# A nanobody against the FAD assembly factor SdhE

The target is the FAD assembly factor SdhE from unclassified Gammaproteobacteria.

Target sequence: MEEVSETRSQTELNRLRWRSRRGMAELDVLFVPFFEEAFDALNAEMKEVYARMLDEEDPELWSWFSEQSAPNDPQYRSLVSLMLSRVRPNDS

Starting nanobody, numbered sequentially along the chain: EVQLQASGGGFVQPGGSLRLSCAASGALHPLYNLGWFRQAPGKEREFVSAIMWLLPRLHYYADSVKGRFTISRDNSKNTVYLQMNSLRAEDTATYYCAWGPGPYDPNDYNYWGQGTQVTVSS

Predicted structure:
């Protein structure tokens, strides 16, 4: 089968990079490093989920990532969990 | 569950200094703030300072304490410090550390430590 998951154009990658910087420092601490360090290793499905999530509004994203609410979309719930796992301490 | 232990209060003359500590443990959300609030007798609890856990360069001060108080976090410990310099009588209060999304509204903090008394008198 084709390698669609690995063929994002440089233009699209530049768009995602630009959109990952939200201008809200509380979100930027999470999104900017995630895109630069982890996005490339995501499978095609999760890359698309990330790209869709960048279209959500900052107050909604903050509510999800601060765990004051949960997204209805199970794919968003998975991505939020993954992104938080990279910054969450290992202890409980 | 988050546990907070505040310490460092005491008696000091006007113009003096104290350093408060707040040791935090438990399930610490990386995007939350550790905040300091104070309450004098007969007054509402008021915001003093807060520091974001994951990114300590993101910190906040009430206008009444800017330039006199400094909040910081020890990167190797789960402890936040509030250095209080040039203390005034109006700084007399019970000081509480708190944990939550914050940064300013006490209703945005989910866990509260026991208070530590700061008394500034001549």
């Amino acid at each position: 089968m084709e390698e669609v998951s690995e063929t994002r154009s440089q233009t699209e990658l530049n768009r995602l990079r630009w959109r990952s910087r939200r201008g809200m420092a509380e979100l930027d601490v999470l999104f900017v490093p995630f895109f630069e360090e982890a996005f490339d290793a995501l499978n095609a499905e999760m890359k698309e989920v990330y790209a869709r999530m960048l279209d959500e509004e900052d107050p909604e994203l903050w509510s999800w990532f601060s765990e004051q609410s949960a997204p209805n979309d199970p794919q968003y719930r998975s991505l939020v969990s993954l992104m938080l796992s990279r910054v969450r301490p290992n202890d409980s | 569950e988050v546990q907070l232990q505040a310490s460092g209060g005491g008696f000091v003359q006007p113009g003096g200094s104290l350093r408060l500590s707040c040791a935090a443990s438990g399930a610490l959300h990386p995007l939350y703030n550790l905040g300091w609030f104070r309450q004098a007798p007969g007054k509402e609890r008021e915001f003093v300072s807060a520091i974001m856990w994951l990114l300590p360069r993101l910190h906040y001060y009430a206008d009444s304490v800017k330039g006199r108080f400094t909040i910081s976090r020890d990167n190797s410990k789960n402890t936040v410090y509030l250095q209080m310099n040039s203390l005034r009588a109006e700084d007399t209060a019970t000081y509480y550390c708190a944990w939550g999304p914050g940064p300013y509204d006490p209703n945005d903090y989910n866990y509260w430590g026991q208070g530590t008394q700061v008394t500034v008198s001549s």

All structures and outcomes here are computed predictions, and none has been confirmed by experiment.

## The CDR1 and CDR2 loops

With L31I in the binder's CDR1, the design is predicted to lose affinity relative to the starting nanobody. Isoleucine keeps leucine's size and hydrophobicity but branches closer to the backbone. Neither version is placed reliably on the target, so contacts cannot explain the loss, and L31 stays.

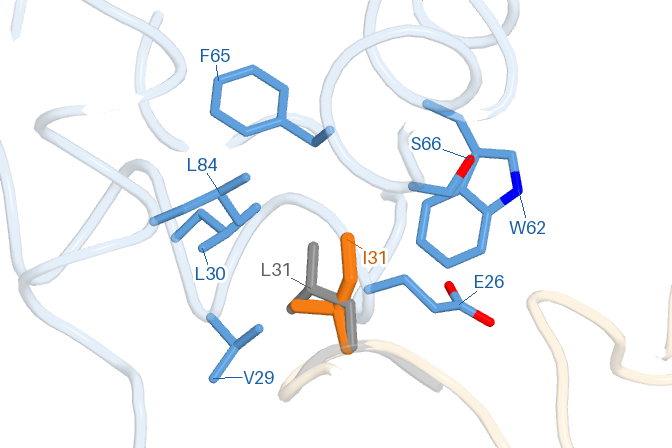
L31I is shown with the old side chain in gray, the new one in orange and target residues, including L30, W62 and F65, in blue. The close-ups each come from a single predicted structure, whose polar contacts are dashed; the discussion ignores those that don't recur across predictions.

For Y32I, at the next CDR1 position, the predicted effect on binding is unfavorable. The replacement gives up an aromatic ring and a hydroxyl for a smaller aliphatic group. The binding mode is uncertain both before and after, and Y32 is kept.

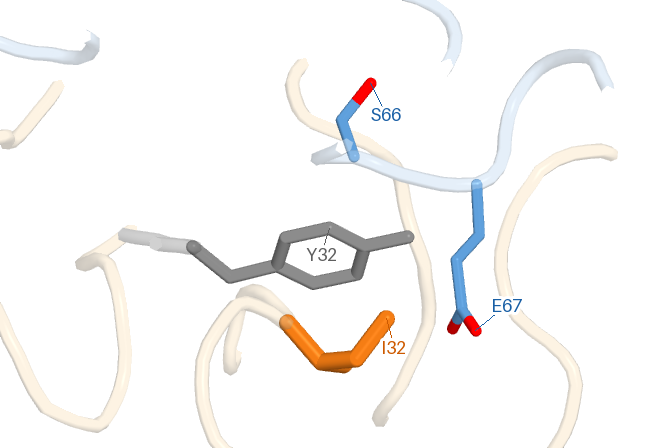
Y32I is shown with target S66 and E67.

With H29Q, also in CDR1, the nanobody is expected to bind more loosely than the starting design. Glutamine can still form hydrogen bonds, but it is more flexible than histidine and has no ring. There is no dependable complex to show which difference matters, and H29 remains.

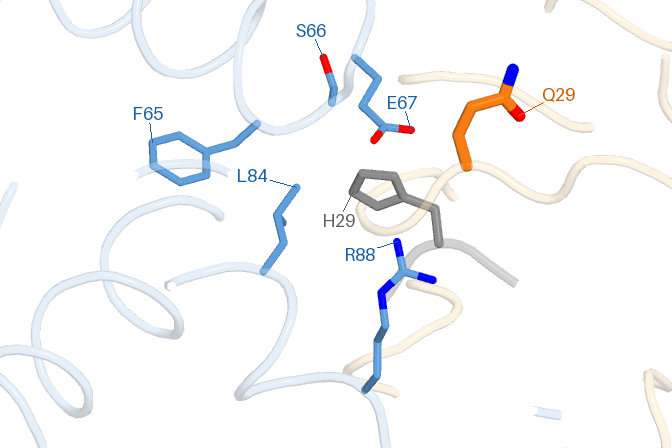
H29Q is shown with target F65, S66, E67, L84 and R88.

The M52L design, altered in CDR2, has lower computed affinity than the start. A flexible thioether becomes a shorter, branched side chain, again with no well-defined position on the target for either design. The replacement is dropped.

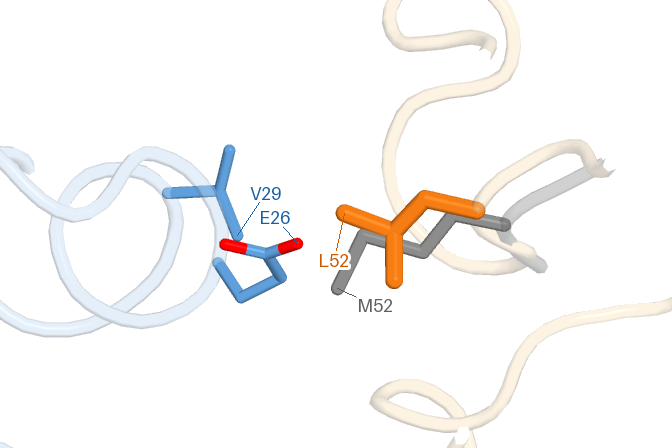
M52L is shown with target E26 and V29.

L31E in CDR1 is predicted to be detrimental to binding. It puts a negative charge where the side chain was nonpolar, which would be costly if the position were buried, but both models are too uncertain to establish that. Leucine is retained.

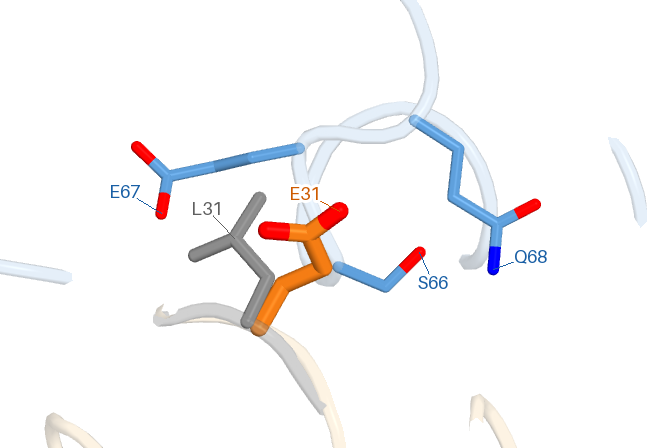
L31E is shown with target S66, E67 and Q68, with the old binder laid onto the new pose.

After P30Q in CDR1, the binder shows a modelled loss in affinity. Proline restricts the backbone, so glutamine may loosen the loop, although there are no trustworthy contacts to check this against. The starting nanobody is still the best design so far.

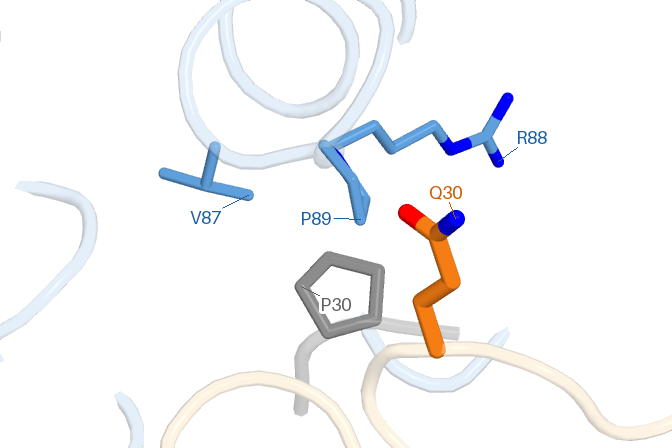
P30Q is shown with target V87, R88 and P89.

## The CDR3 loop

For P103K in CDR3, the predicted effect on binding is favorable. Where the proline design has no reliable placement, this one settles on the target, with binder K103 lying against target E26 and forming a salt bridge to it. Lysine offers a long, flexible chain and a positive charge to this acidic helix residue, which plausibly helps fix the binder's orientation. Freeing the backbone from proline may also contribute. P103K is carried forward.

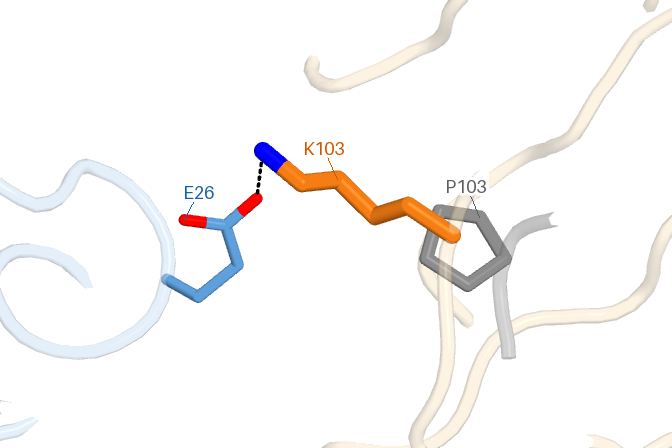
P103K is shown with target E26.

## CDR1 and CDR2 around the target's helices

With Y32I now made in the K103 design, the nanobody is expected to bind far more loosely than the best design so far. Binder Y32 rests against target S66 and hydrogen bonds to its backbone. Isoleucine has neither tyrosine's reach nor a polar side-chain group, which may be why the complex is no longer predicted with confidence. Y32 stays.

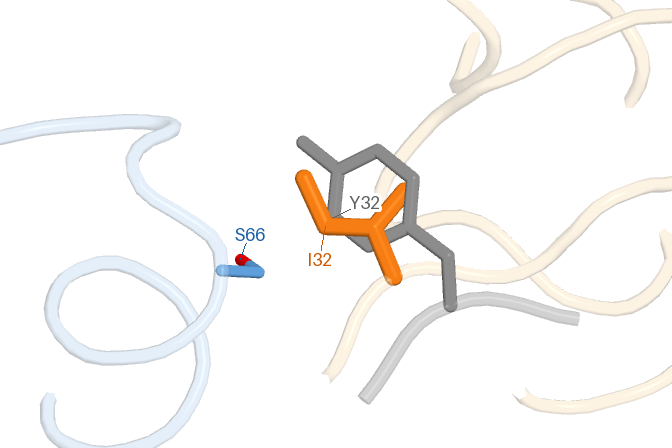
Y32I is shown with target S66.

The R57S design, changed in CDR2, has higher computed affinity than the best design so far. Neither arginine nor serine makes a consistent contact with the target, so the contacts do not explain the gain. Removing a large, positive side chain could act indirectly, through loop shape or overall charge. R57S is carried forward alongside P103K.

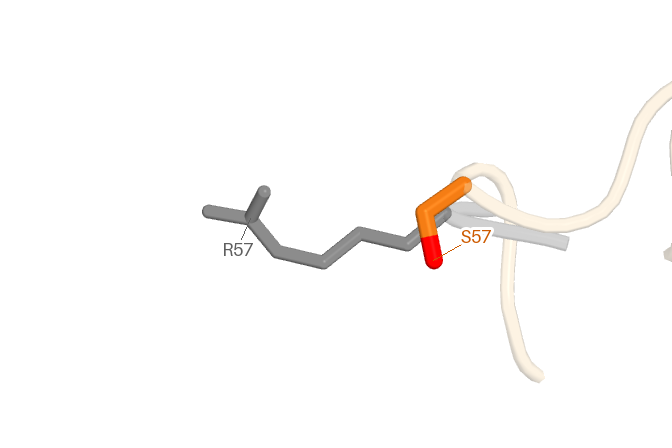
R57S is shown with no target residue close enough to be drawn.

L54G in CDR2 is predicted to be highly detrimental to binding. Binder L54 sits against target V29 and V87, two nonpolar residues that are distant in sequence but brought together by the fold. With glycine, the binder's placement becomes uncertain. The likely causes are the loss of this hydrophobic contact and a more mobile loop, and L54 is kept.

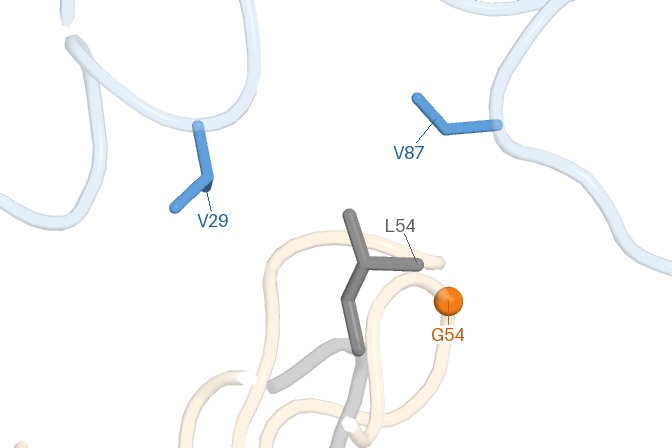
L54G is shown with target V29 and V87.

After Y32N in CDR1, the binder shows a large modelled loss in affinity. Tyrosine's packing and backbone hydrogen bond at target S66 give way to a poorly defined complex. Asparagine can form hydrogen bonds but is much shorter. Together with the isoleucine results, this suggests that neither polarity nor hydrophobicity alone substitutes for a long aromatic side chain with a polar tip. The replacement is dropped.

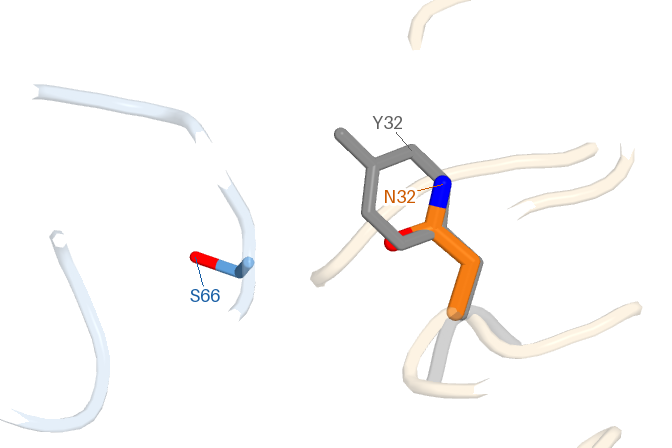
Y32N is shown with target S66.

For M52N in CDR2, the predicted effect on binding is unfavorable. Binder M52 lies across target E26 and V29, whereas asparagine only grazes V29. Other contacts shift too: binder L31 gains one with target L30 and binder P101 gains one with target W62, while binder L58 loses its contact with target E26. The gains apparently do not make up for the thinner packing around CDR2. Since leucine also fares worse here in the starting design, methionine's length and flexibility may matter as well as its hydrophobicity. M52 remains.

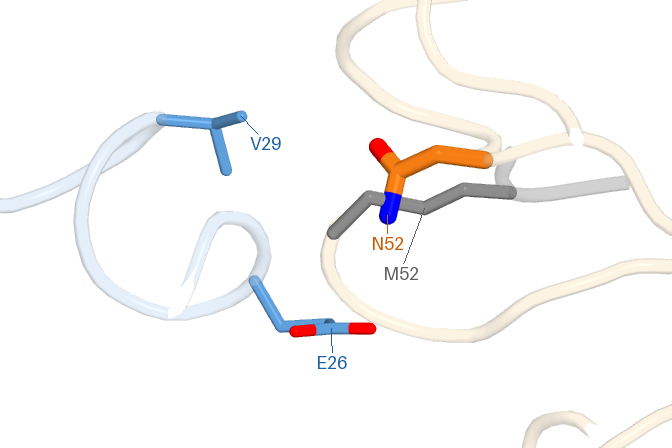
M52N is shown with target E26 and V29.

With H29F in CDR1, the nanobody is expected to bind much more loosely. Binder H29 hydrogen bonds to the backbone of target F65 and to target E67, and it also leans on E67. Phenylalanine keeps a ring but lacks the nitrogens for those bonds, and the design no longer has a dependable binding mode. Given the earlier loss with glutamine, the site probably favors histidine's combination of compact shape and hydrogen-bond geometry. H29 is retained.

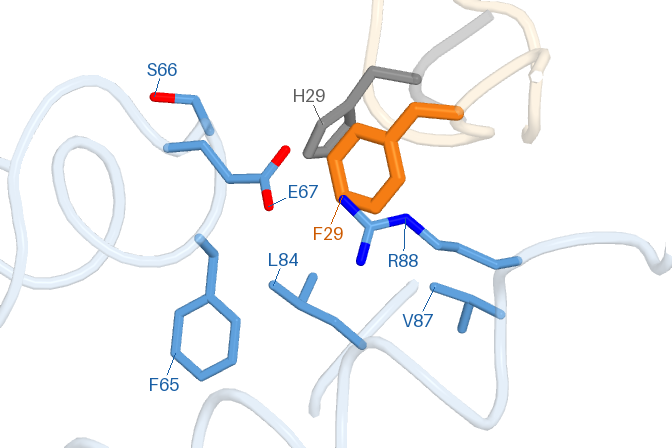
H29F is shown with nearby target residues, including F65, S66 and E67.

## CDR2 beside target A25, E26 and V29

The L55S design has far higher computed affinity than the best design so far. Leucine and serine at this CDR2 position both touch target V29, so the contacts alone do not account for so large a change. A small polar side chain may relieve crowding or suit a partly exposed position while still reaching the valine. L55S joins P103K and R57S.

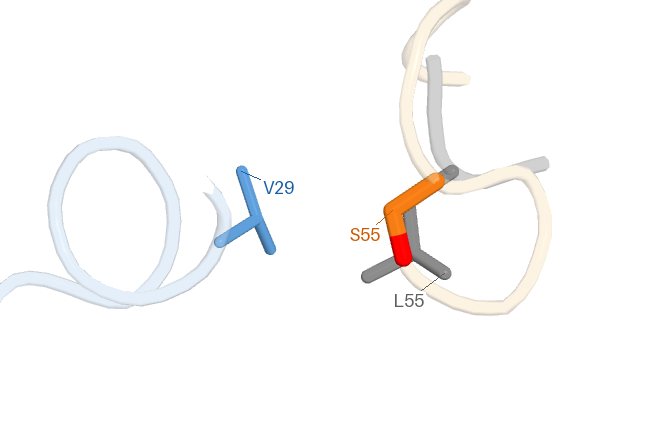
L55S is shown with target V29.

S55E, at the same position, is predicted to be detrimental to binding. Glutamate keeps the contact with target V29, but it brings extra bulk and a negative charge to a nonpolar residue about a helical turn from the acidic target E26. Both leucine and glutamate trail serine, so a preference for small size is the simplest inference, with charge a possible added cost. S55 stays.

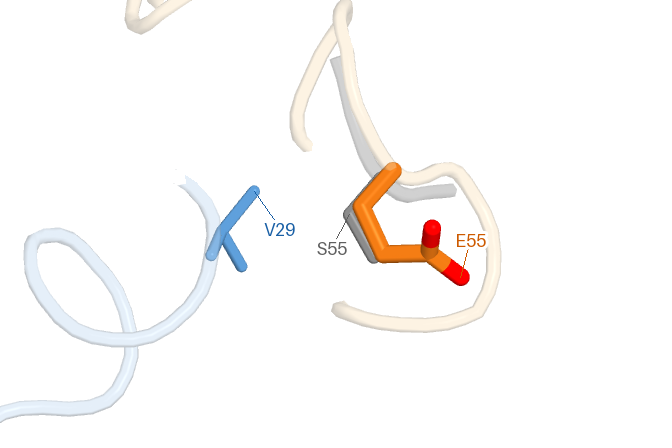
S55E is shown with target V29.

After L58F in CDR2, the binder shows a modelled loss in affinity relative to the best design so far. Binder L58 fits against target A25 and E26, and phenylalanine keeps both contacts while also reaching V29. The wider contact does not explain the loss, though the rigid ring may crowd a surface already occupied by binder M52 and S55. L58 is kept.

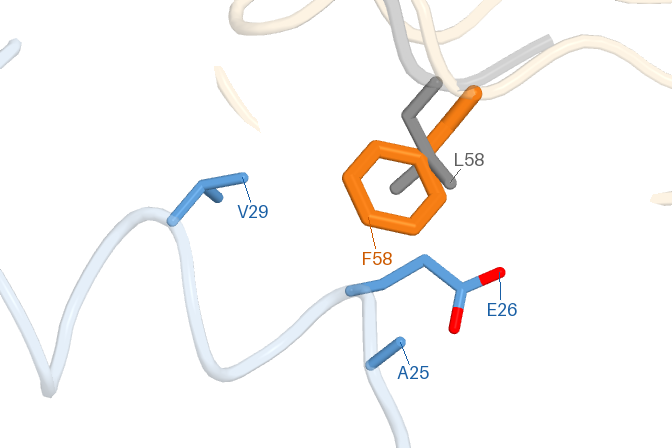
L58F is shown with target A25, E26 and V29.

## The whole interface

The best design overall carries L55S, R57S and P103K. It is predicted to bind far better than the starting nanobody, and its interface is modelled with confidence.

Final sequence: EVQLQASGGGFVQPGGSLRLSCAASGALHPLYNLGWFRQAPGKEREFVSAIMWLSPSLHYYADSVKGRFTISRDNSKNTVYLQMNSLRAEDTATYYCAWGPGKYDPNDYNYWGQGTQVTVSS

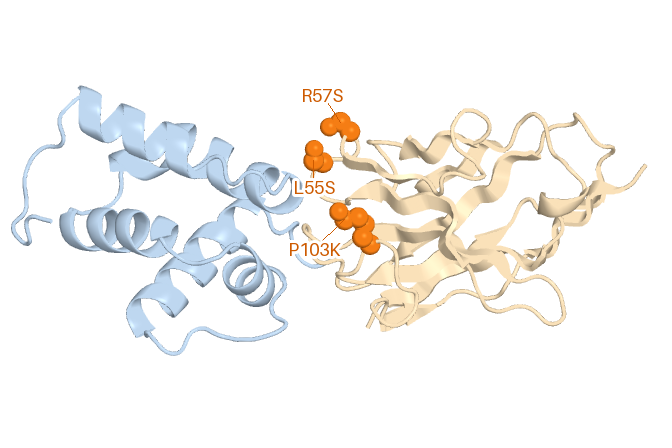
The whole final complex is shown with the target in pale blue, the binder in pale orange and the side chains that differ from the start as orange spheres.

## What SdhE wants from a binder

Around target F65, S66 and E67, the predictions favor ring-bearing side chains that can form hydrogen bonds. Binder H29 and Y32 both bond to the target's backbone, and H29 also bonds to E67. Beside them, binder L31 covers the hydrophobic target residues L30, W62 and F65, and binder P30 meets target V87 and R88. Every replacement tried at these CDR1 positions lowers predicted affinity, even the conservative L31I.

On the target helix bearing A25, E26 and V29, the predictions favor nonpolar packing from binder M52 and L58, together with a lysine at binder position 103 to pair with E26. Binder position 54 favors leucine over glycine, and in the final design it contacts target V87. Position 55 does best with a small serine, and serine is also preferred to arginine at position 57, which has no steady contact. The binder's framework Y60 hydrogen bonds to target E26 and its P101 rests on target Q68, but their importance is untested.

The predictions argue against removing the hydrogen-bonding rings at binder positions 29 and 32, stripping the side chain from 54, shortening it at 52, adding bulk or negative charge at 55, or placing phenylalanine at 58. They favor side chains sized for each position, and touching more of the target does not by itself improve predicted binding.